Mutating a nanobody against a Pseudomonas Knr4/Smi1-like protein

The target was a Knr4/Smi1-like domain-containing protein from Pseudomonas, possibly just one domain of it. Its binding site was a largely acidic surface, made mostly of loops with some exposed hydrophobic side chains.

Target sequence: MSMYLDYQNAKGKGSLIDRMIPISPNDEAAIRALYPAIPADYIDFLLTVGAGEIGDAAFELYSGPVEPEEIYGDSDGVENVLLIGDDLQGYNVGYDIDTWNVVEIDPTNRRTRKVASNFESFIRALVTTYS

Starting nanobody (VHH, 121 residues): QVQLVESGGGLVQAGGSLRLSCAASGFSFLSPHTRWYRQAPGKEREWVAAISQRDDTQYYADSVKGRFTISRDNAKNTVYLQMNSLKPEDTAVYYCNVLDHPKSSLDKFYWGQGTQVTVSA

The predicted pose of the binder on its target:
């Protein structure tokens, strides 16, 4: 049973997550094939709530993990990071793949800062902040 | 077949102005928040500005606030970056980026090939 039934029940009713689009089981399988240790709470959200825009451009959640090279052109200083979204203001959010903590990446120096111990905590705090 | 084409770069003296364009085609549907990045030789790619397609809210890096203005012309499917009071440290290749959210597959990032901006002292 999904840990996000409350968000699923809120969709279509003027919530911050109304426009998010769930990924497919085929997408899930592709992600797990590339990243077997990917946390289940993140995948559950993508499958049952979705990816895309949260609120009025408060955050953009990607439909799967993104290698740093896709955004930065290289991985210098962020070799152990998988990106999962951004705030449209230059800051990416991602996973530290050694710990699976959720981290924010400072765009000026690529330093990481832990912002949550897991995706569920991160996403629930984000949705609460912009409610 | 999403394509992004940047244009409007060139050589300008410090204090001058340039207007960059990012022309987009081939979107199926999306939330195409357009982002500008820049990369100087030997430096890391740096976020510059973004515009929300939904409500045209504009975001700027601290280094460009007050000098750069991002805007959108929906009729031309084009996003602009007006760069005023240019400084030598603004010298870089400027890239636009969009994230395409296809209904039936994972997200894809699209980048243009970039446009060179050179600001001479």
């Amino acid at each position: 049973m999904s840990m996000y039934l409350d968000y699923q029940n809120a969709k279509g009713k003027g919530s911050l997550i109304d426009r998010m689009i769930p990924i497919s089981p085929n997408d899930e399988a592709a992600i797990r094939a590339l990243y077997p240790a990917i946390p289940a709470d993140y995948i559950d959200f993508l499958l049952t709530v979705g990816a895309g825009e949260i609120g009025d451009a408060a955050f953009e959640l990607y439909s799967g993990p993104v290698e740093p090279e896709e955004i930065y052109g290289d991985s210098d200083g962020v070799e152990n990071v998988l990106l999962i979204g951004d705030d449209l203001q230059g800051y990416n959010v991602g996973y530290d793949i050694d710990t699976w903590n959720v981290v924010e990446i400072d765009p000026t120096n690529r330093r990481t800062r832990k912002v949550a111990s897991n995706f569920e905590s991160f996403i629930r705090a984000l949705v609460t902040t912009y409610s | 077949q999403v394509q992004l084409v940047e244009s409007g770069g060139g050589l300008v003296q410090a204090g001058g102005s340039l207007r960059l364009s990012c022309a987009a085609s081939g979107f199926s549907f999306l939330s195409p928040h357009t982002r500008w990045y820049r990369q100087a030789p030997g430096k890391e790619r740096e976020w510059v500005a973004a515009i929300s397609q939904r409500d045209d809210t504009q975001y700027y890096a601290d280094s460009v606030k007050g000098r750069f203005t991002i805007s959108r012309d929906n009729a031309k499917n084009t996003v602009y970056l007006q760069m005023n009071s240019l400084k030598p440290e603004d010298t870089a290749v400027y890239y636009c980026n969009v994230l395409d959210h296809p209904k039936s597959s994972l997200d894809k990032f699209y980048w243009g090939q970039g446009t060179q901006v050179t600001v001479s002292a």

Numbering runs sequentially along each chain and follows no antibody scheme. All structures and effects came from computational predictions, and none was measured.

In the starting model, binder Trp47, Ala50 and Tyr59 gathered around target Leu88, while binder Arg35 paired with target Asp86. CDR3 lay across target Tyr62, Ser63 and Ile71. Each variant was compared with its parent, the best design up to that point.

Consider first Tyr59Ile/Asp107His, in CDR2 and CDR3. Predicted affinity was lowered, so the starting design remained the parent. Ile59 touched target Leu88 and Gln89 as the tyrosine had, and His107 kept the hydrogen bonds to target Ser63 while adding contact with Tyr62. These contacts did not explain the loss.

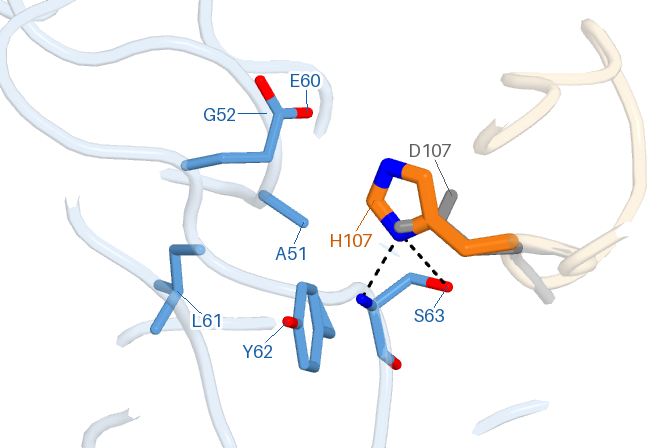
Asp107His near target Glu60, Tyr62 and Ser63, with the old side chain gray, the new one orange and target residues blue. Dashes in these pictures mark polar contacts in a single prediction; the description keeps to bonds found in a majority of the models.

Per the model, binding after Ser104Asp/Asp107Pro, both in CDR3, moved upward. Ser104 had only grazed target Asp27, whereas Asp104 hydrogen-bonded to target Asn26 and made a backbone hydrogen bond with Asp27, despite their like charges. Pro107 gave up the hydrogen bonds to target Ser63 and rested against Ser63 and Gly64. Proline restricts the backbone and may have steadied the loop, although either mutation could have supplied the gain. This variant became the parent.

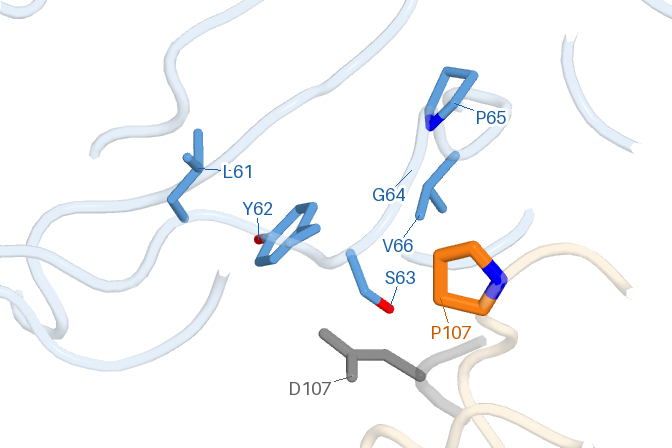
Asp107Pro beside the target stretch from Leu61 to Val66.

The thing to know about His33Ser, in CDR1, is that it strengthened the predicted interaction. The histidine had touched target Glu53, Glu60 and Leu88 and hydrogen-bonded to Glu60. Serine bonded to target Glu53 instead, and binder Ser52 and Gln53 gained hydrogen bonds to that glutamate, though binder Arg54 lost its salt bridge to it. The smaller side chain probably let CDR2 settle around the carboxylate. Ser33 was carried forward.

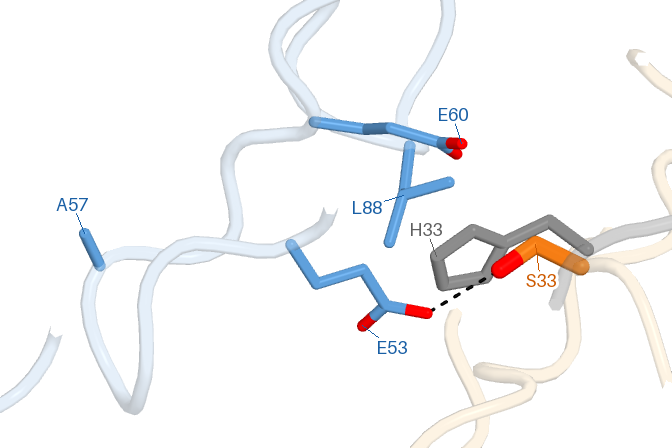
His33Ser among target Glu53, Ala57, Glu60 and Leu88.

Consider Arg54His/His101Ser, in CDR2 and CDR3. Predicted affinity was neither raised nor lowered, and the parent stayed. His54 still touched target Arg19 but lacked the arginine's salt bridge to Asp56 and hydrogen bonds with Glu53 and Gly55. Ser101 preserved a hydrogen bond to target Ser63. The lost polar contacts may have been worth little, as often happens where water competes for them.

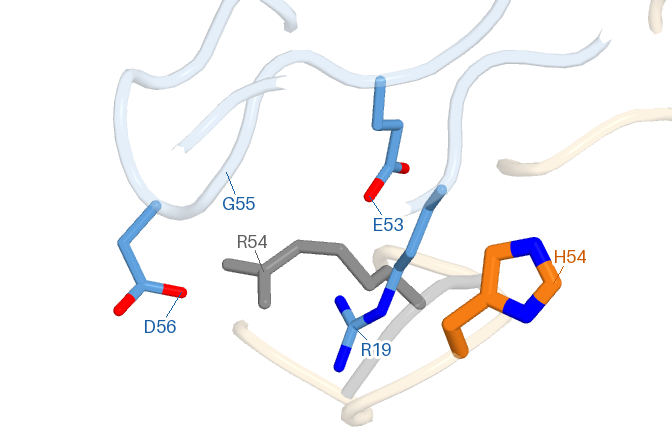
Arg54His near target Arg19, Glu53, Gly55 and Asp56.

After Lys108Arg/Phe109Met in CDR3, modelled binding moved downward, and the pair was dropped. Binder position 108 only brushed target Glu70 with either residue. Phe109 had lain against target Tyr62, Val66 and Ile71, while methionine lay against Glu70 and Ile71. The hydrogen bond from binder Arg45 to the target Ile71 backbone also disappeared, suggesting a disturbance at this edge of the interface.

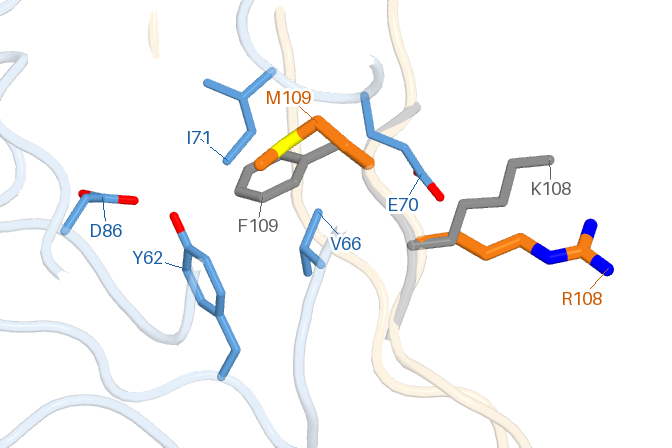
Lys108Arg/Phe109Met with target Tyr62, Val66, Glu70 and Ile71.

Arg35Tyr/Phe109Val weakened the predicted interaction and was not kept. In CDR1, Arg35 had formed salt bridges with target Glu60 and Asp86. Tyrosine hydrogen-bonded to both but could not offset their charge. Val109 lost the phenylalanine's contacts with target Tyr62 and Val66, along with the backbone hydrogen bond to Glu70. Either mutation could have been responsible.

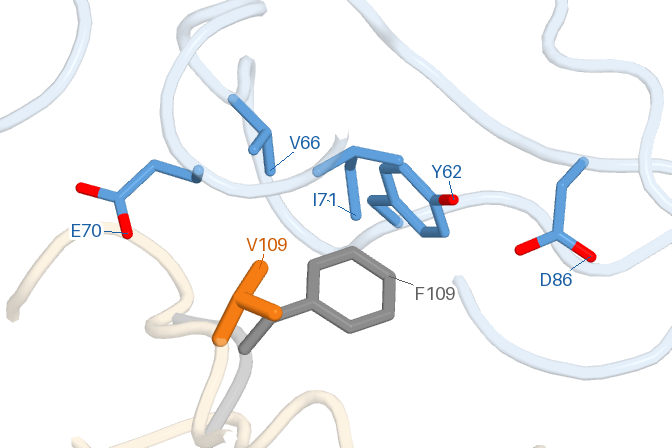
Phe109Val near target Tyr62, Val66, Glu70 and Ile71.

Next consider Tyr59Val/Phe109Leu. Relative to the parent, predicted affinity was lowered sharply. Val59 held on to target Leu88 and Gln89 but no longer reached Ala58, and Leu109 touched target Glu70 and Ile71 without the backbone hydrogen bond. Binder Gln53 also lost its bond to target Glu53, and binder Asp55 came close to that same acid. An unfavorable shift of CDR2 may therefore have added to the cost. The parent was retained.

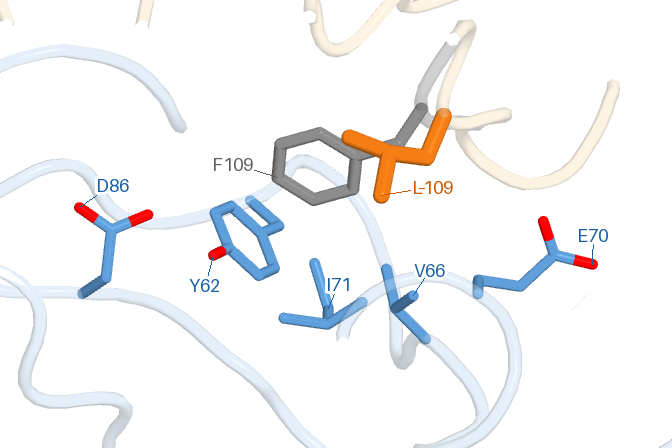
Phe109Leu near target Tyr62, Val66, Glu70 and Ile71.

Per the model, binding after Ser33Asn/Pro107Leu fell a long way, and both mutations were discarded. Asn33 bonded to target Glu60 and touched Leu88, much as the original histidine had, giving up the bond to Glu53. Leu107 contacted target Tyr62 and Ser63 in place of Ser63 and Gly64, and binder His101 lost its hydrogen bond to Ser63. The pair seemed to undo features of both earlier gains.

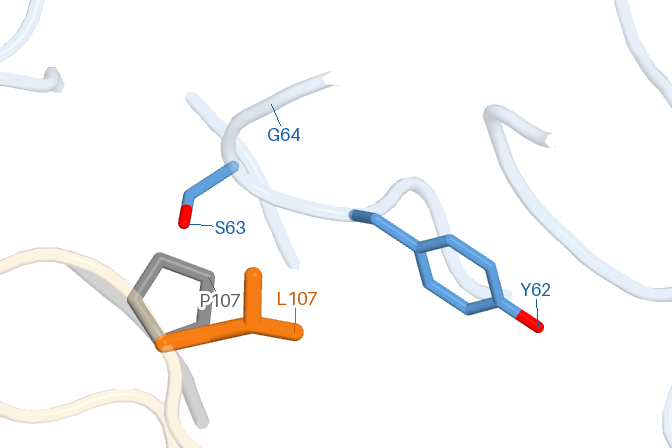
Pro107Leu by target Tyr62, Ser63 and Gly64, with the old binder laid onto the new pose.

Pro107Ile, made on its own, greatly weakened the predicted interaction, so the proline stayed. Isoleucine kept the contacts with target Ser63 and Gly64 and even added Tyr62. Its neighbors suffered, however: binder Leu106 left target Pro65, and binder Phe109 lost its backbone bond to target Glu70. This suggested that proline mattered by shaping the loop for the residues around it.

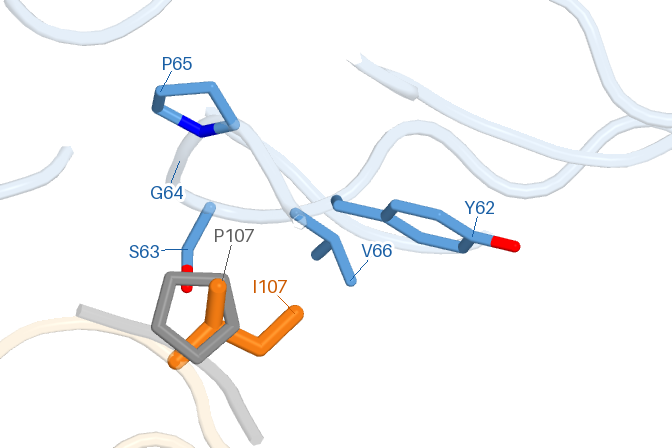
Pro107Ile beside the target loop from Tyr62 to Val66.

Consider Pro107Glu at the same position. Predicted affinity was lowered, and the parent was unchanged. Where proline had rested on target Ser63 and Gly64, glutamate found no lasting partner, and binder Leu106 and Phe109 lost the same contacts as with isoleucine. Seeing those losses with both a hydrophobic and a charged replacement pointed again to backbone shape.

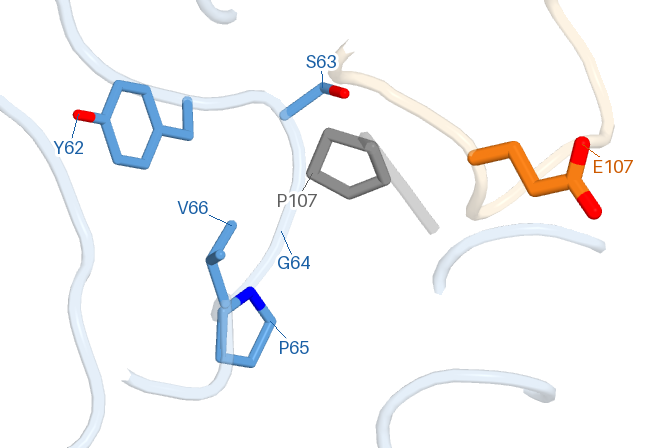
Pro107Glu beside target Tyr62, Ser63, Gly64, Pro65 and Val66.

Computed binding after Leu99Val/Phe109Ala, both in CDR3, moved upward. Val99 maintained the contact with target Tyr62. Ala109 surrendered the ring's packing against target Tyr62, Val66 and Ile71, but sat against Glu70 and kept the backbone bond to it. Binder Pro107 now reached target Val66, though it had also done so in the Met109 and Val109 variants. Unlike the earlier replacements of Phe109, this variant preserved the bond from binder Arg45 to target Ile71, so perhaps the smaller residues fitted without displacing their surroundings. The two mutations were carried forward together.

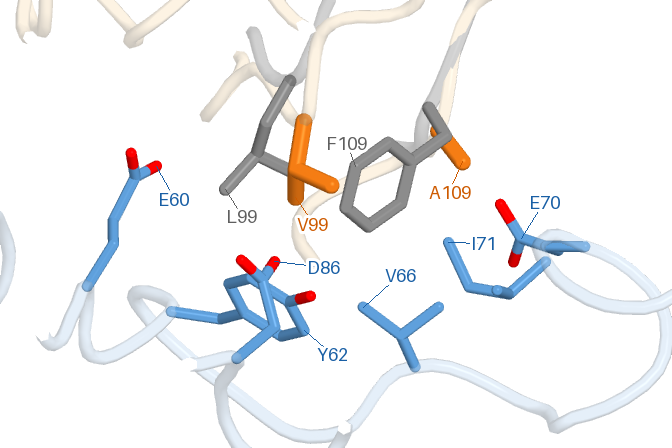
Leu99Val/Phe109Ala with target Glu60, Tyr62, Val66, Glu70 and Ile71.

The thing to know about Pro32His/Gln53Ser, in CDR1 and CDR2, is that it left the predicted interaction about the same. Neither residue at binder position 32 had a stable target contact. Ser53 kept the backbone bond to target Glu53 and added a side-chain bond, but binder Ser52 lost its own bond to that glutamate. Gains and losses apparently cancelled, and the parent stayed.

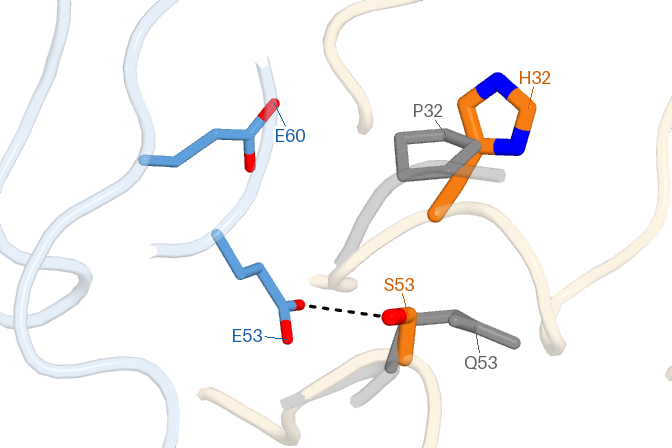
Pro32His/Gln53Ser with target Glu53 and Glu60.

Consider Ser33Met/Arg35Met in CDR1. Predicted affinity dropped steeply, and the variant was set aside. In the parent, Ser33 hydrogen-bonded to target Glu53 and Glu60, and Arg35 bridged target Glu60 and Asp86. The variant could not be placed reliably on the target, so its contacts were unknown. Methionines would presumably leave those clustered carboxylates without polar partners, making them costly to bury.

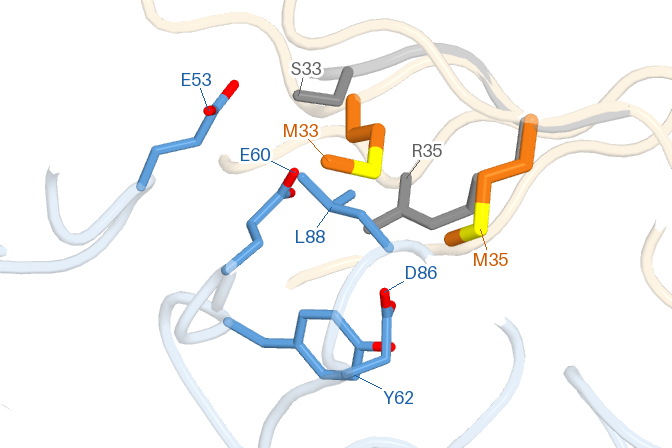
Ser33Met/Arg35Met near target Glu53, Glu60 and Asp86, with the variant laid onto the earlier design's pose.

Per the model, binding after Gln53Ser/Lys108Ser moved neither up nor down, and neither mutation was adopted. Ser53 retained the backbone hydrogen bond to target Glu53, a kind of contact that need not depend on the side chain. Ser108, like the lysine, only skimmed target Glu70.

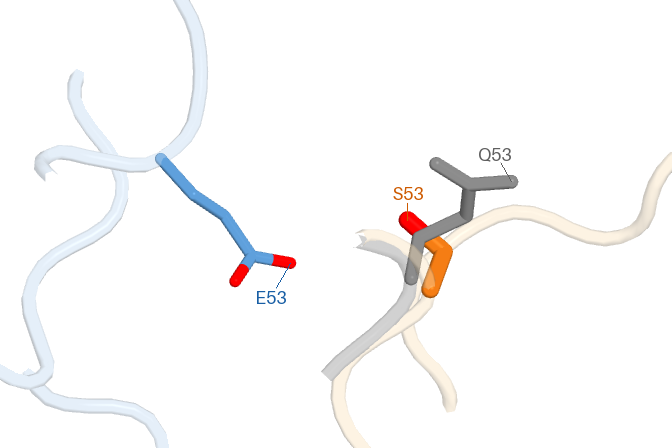
Binder Gln53Ser next to target Glu53.

Pro32Tyr/Ala109Lys weakened the predicted interaction severely and was dropped. Tyr32, like the proline, made no persistent target contact. Where Ala109 had touched only target Glu70, lysine also reached Ile71 and bonded to the backbones of Glu69 and Glu70. Meanwhile binder Arg45 lost its bond to target Ile71, and binder Ser33 its bond to target Glu60. A long side chain at 109 may have displaced the binder, although removing the CDR1 proline could also have contributed.

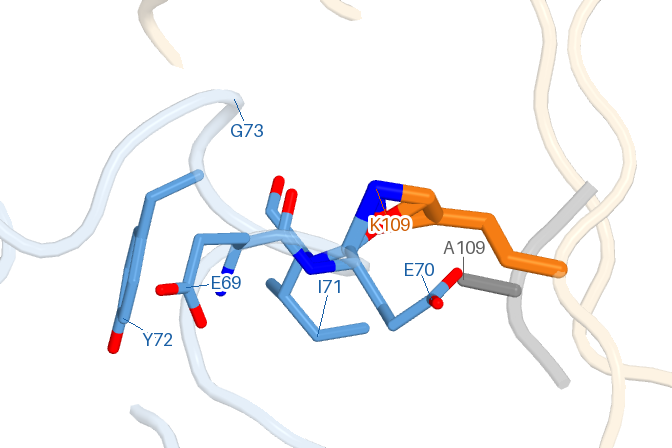
Ala109Lys beside the target stretch from Glu69 to Gly73.

Consider Lys108Ser alone. Predicted affinity was essentially unchanged, and the parent was kept. Both side chains made only marginal contact with target Glu70, so the lysine's charge seemed to add little. The bond from binder Arg45 to target Ile71 vanished here too, which suggested that its loss alone could not explain the earlier setbacks involving position 109.

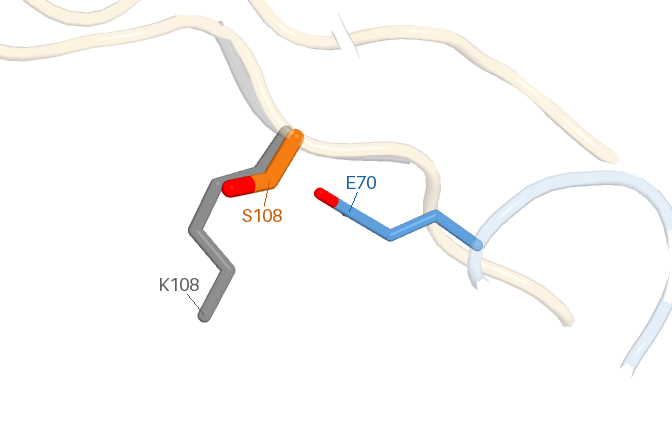
Lys108Ser near target Glu70.

After His101Lys/Lys108Gln in CDR3, modelled binding stayed level, and the pair was not taken up. Lys101 still touched target Ser63 but exchanged the histidine's hydrogen bond to its backbone for a salt bridge with target Asp27. Gln108 remained at the fringe of target Glu70. One polar contact appeared to substitute for another.

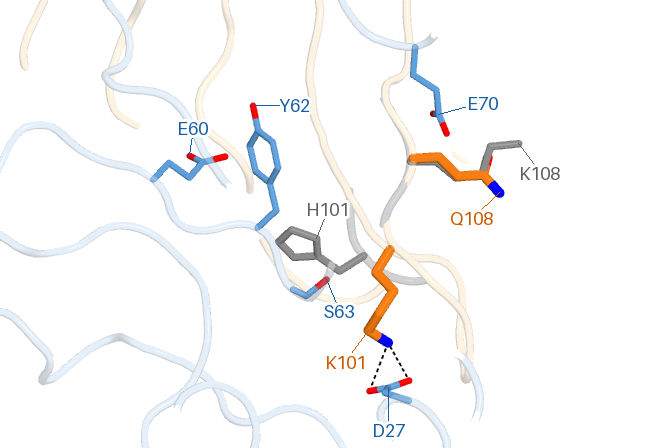
His101Lys/Lys108Gln with target Asp27, Ser63 and Glu70.

The best design overall carried His33Ser/Leu99Val/Ser104Asp/Asp107Pro/Phe109Ala and was predicted to bind far better than the starting nanobody.

Final sequence: QVQLVESGGGLVQAGGSLRLSCAASGFSFLSPSTRWYRQAPGKEREWVAAISQRDDTQYYADSVKGRFTISRDNAKNTVYLQMNSLKPEDTAVYYCNVVDHPKDSLPKAYWGQGTQVTVSA

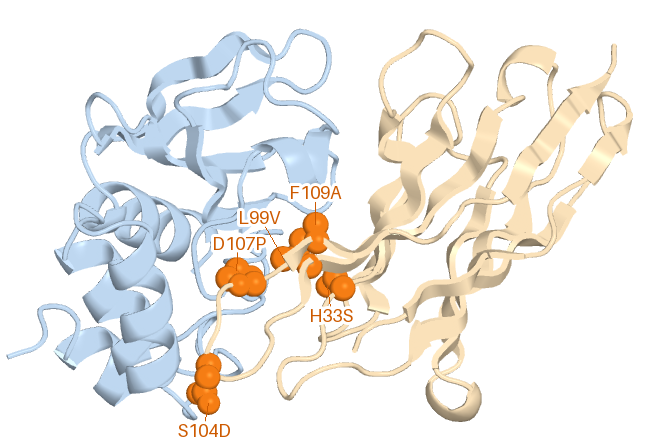
The final complex, with the target pale blue, the binder pale orange and side chains that differ from the start as orange spheres.

Taken together, the predictions favored polar partners for the target's acidic cluster of Glu53, Glu60 and Asp86: a small serine at binder position 33 and a positively charged arginine at 35. Serine's advantage over histidine was seen in isolation, whereas Arg35 was only ever mutated in pairs. Next to them, binder Trp47, Ala50 and Tyr59 covered target Leu88. The first two were never varied, and both pairs that made position 59 aliphatic fared worse.

In CDR3, the predictions favored proline at 107, apparently to hold binder Leu106 against target Ala30, Ile31, Leu34, Tyr35 and Pro65. Binder Asp104, bonded to target Asn26, arrived with that proline. They also favored Val99 combined with a small Ala109 that kept its backbone bond to target Glu70. Binder positions 53, 54, 101 and 108 tolerated the replacements tried without benefit. The changes to avoid, according to the models, were replacing Pro107, enlarging Ser33 or Ala109, and removing the charge of Arg35, with only the first established by single mutations of that residue.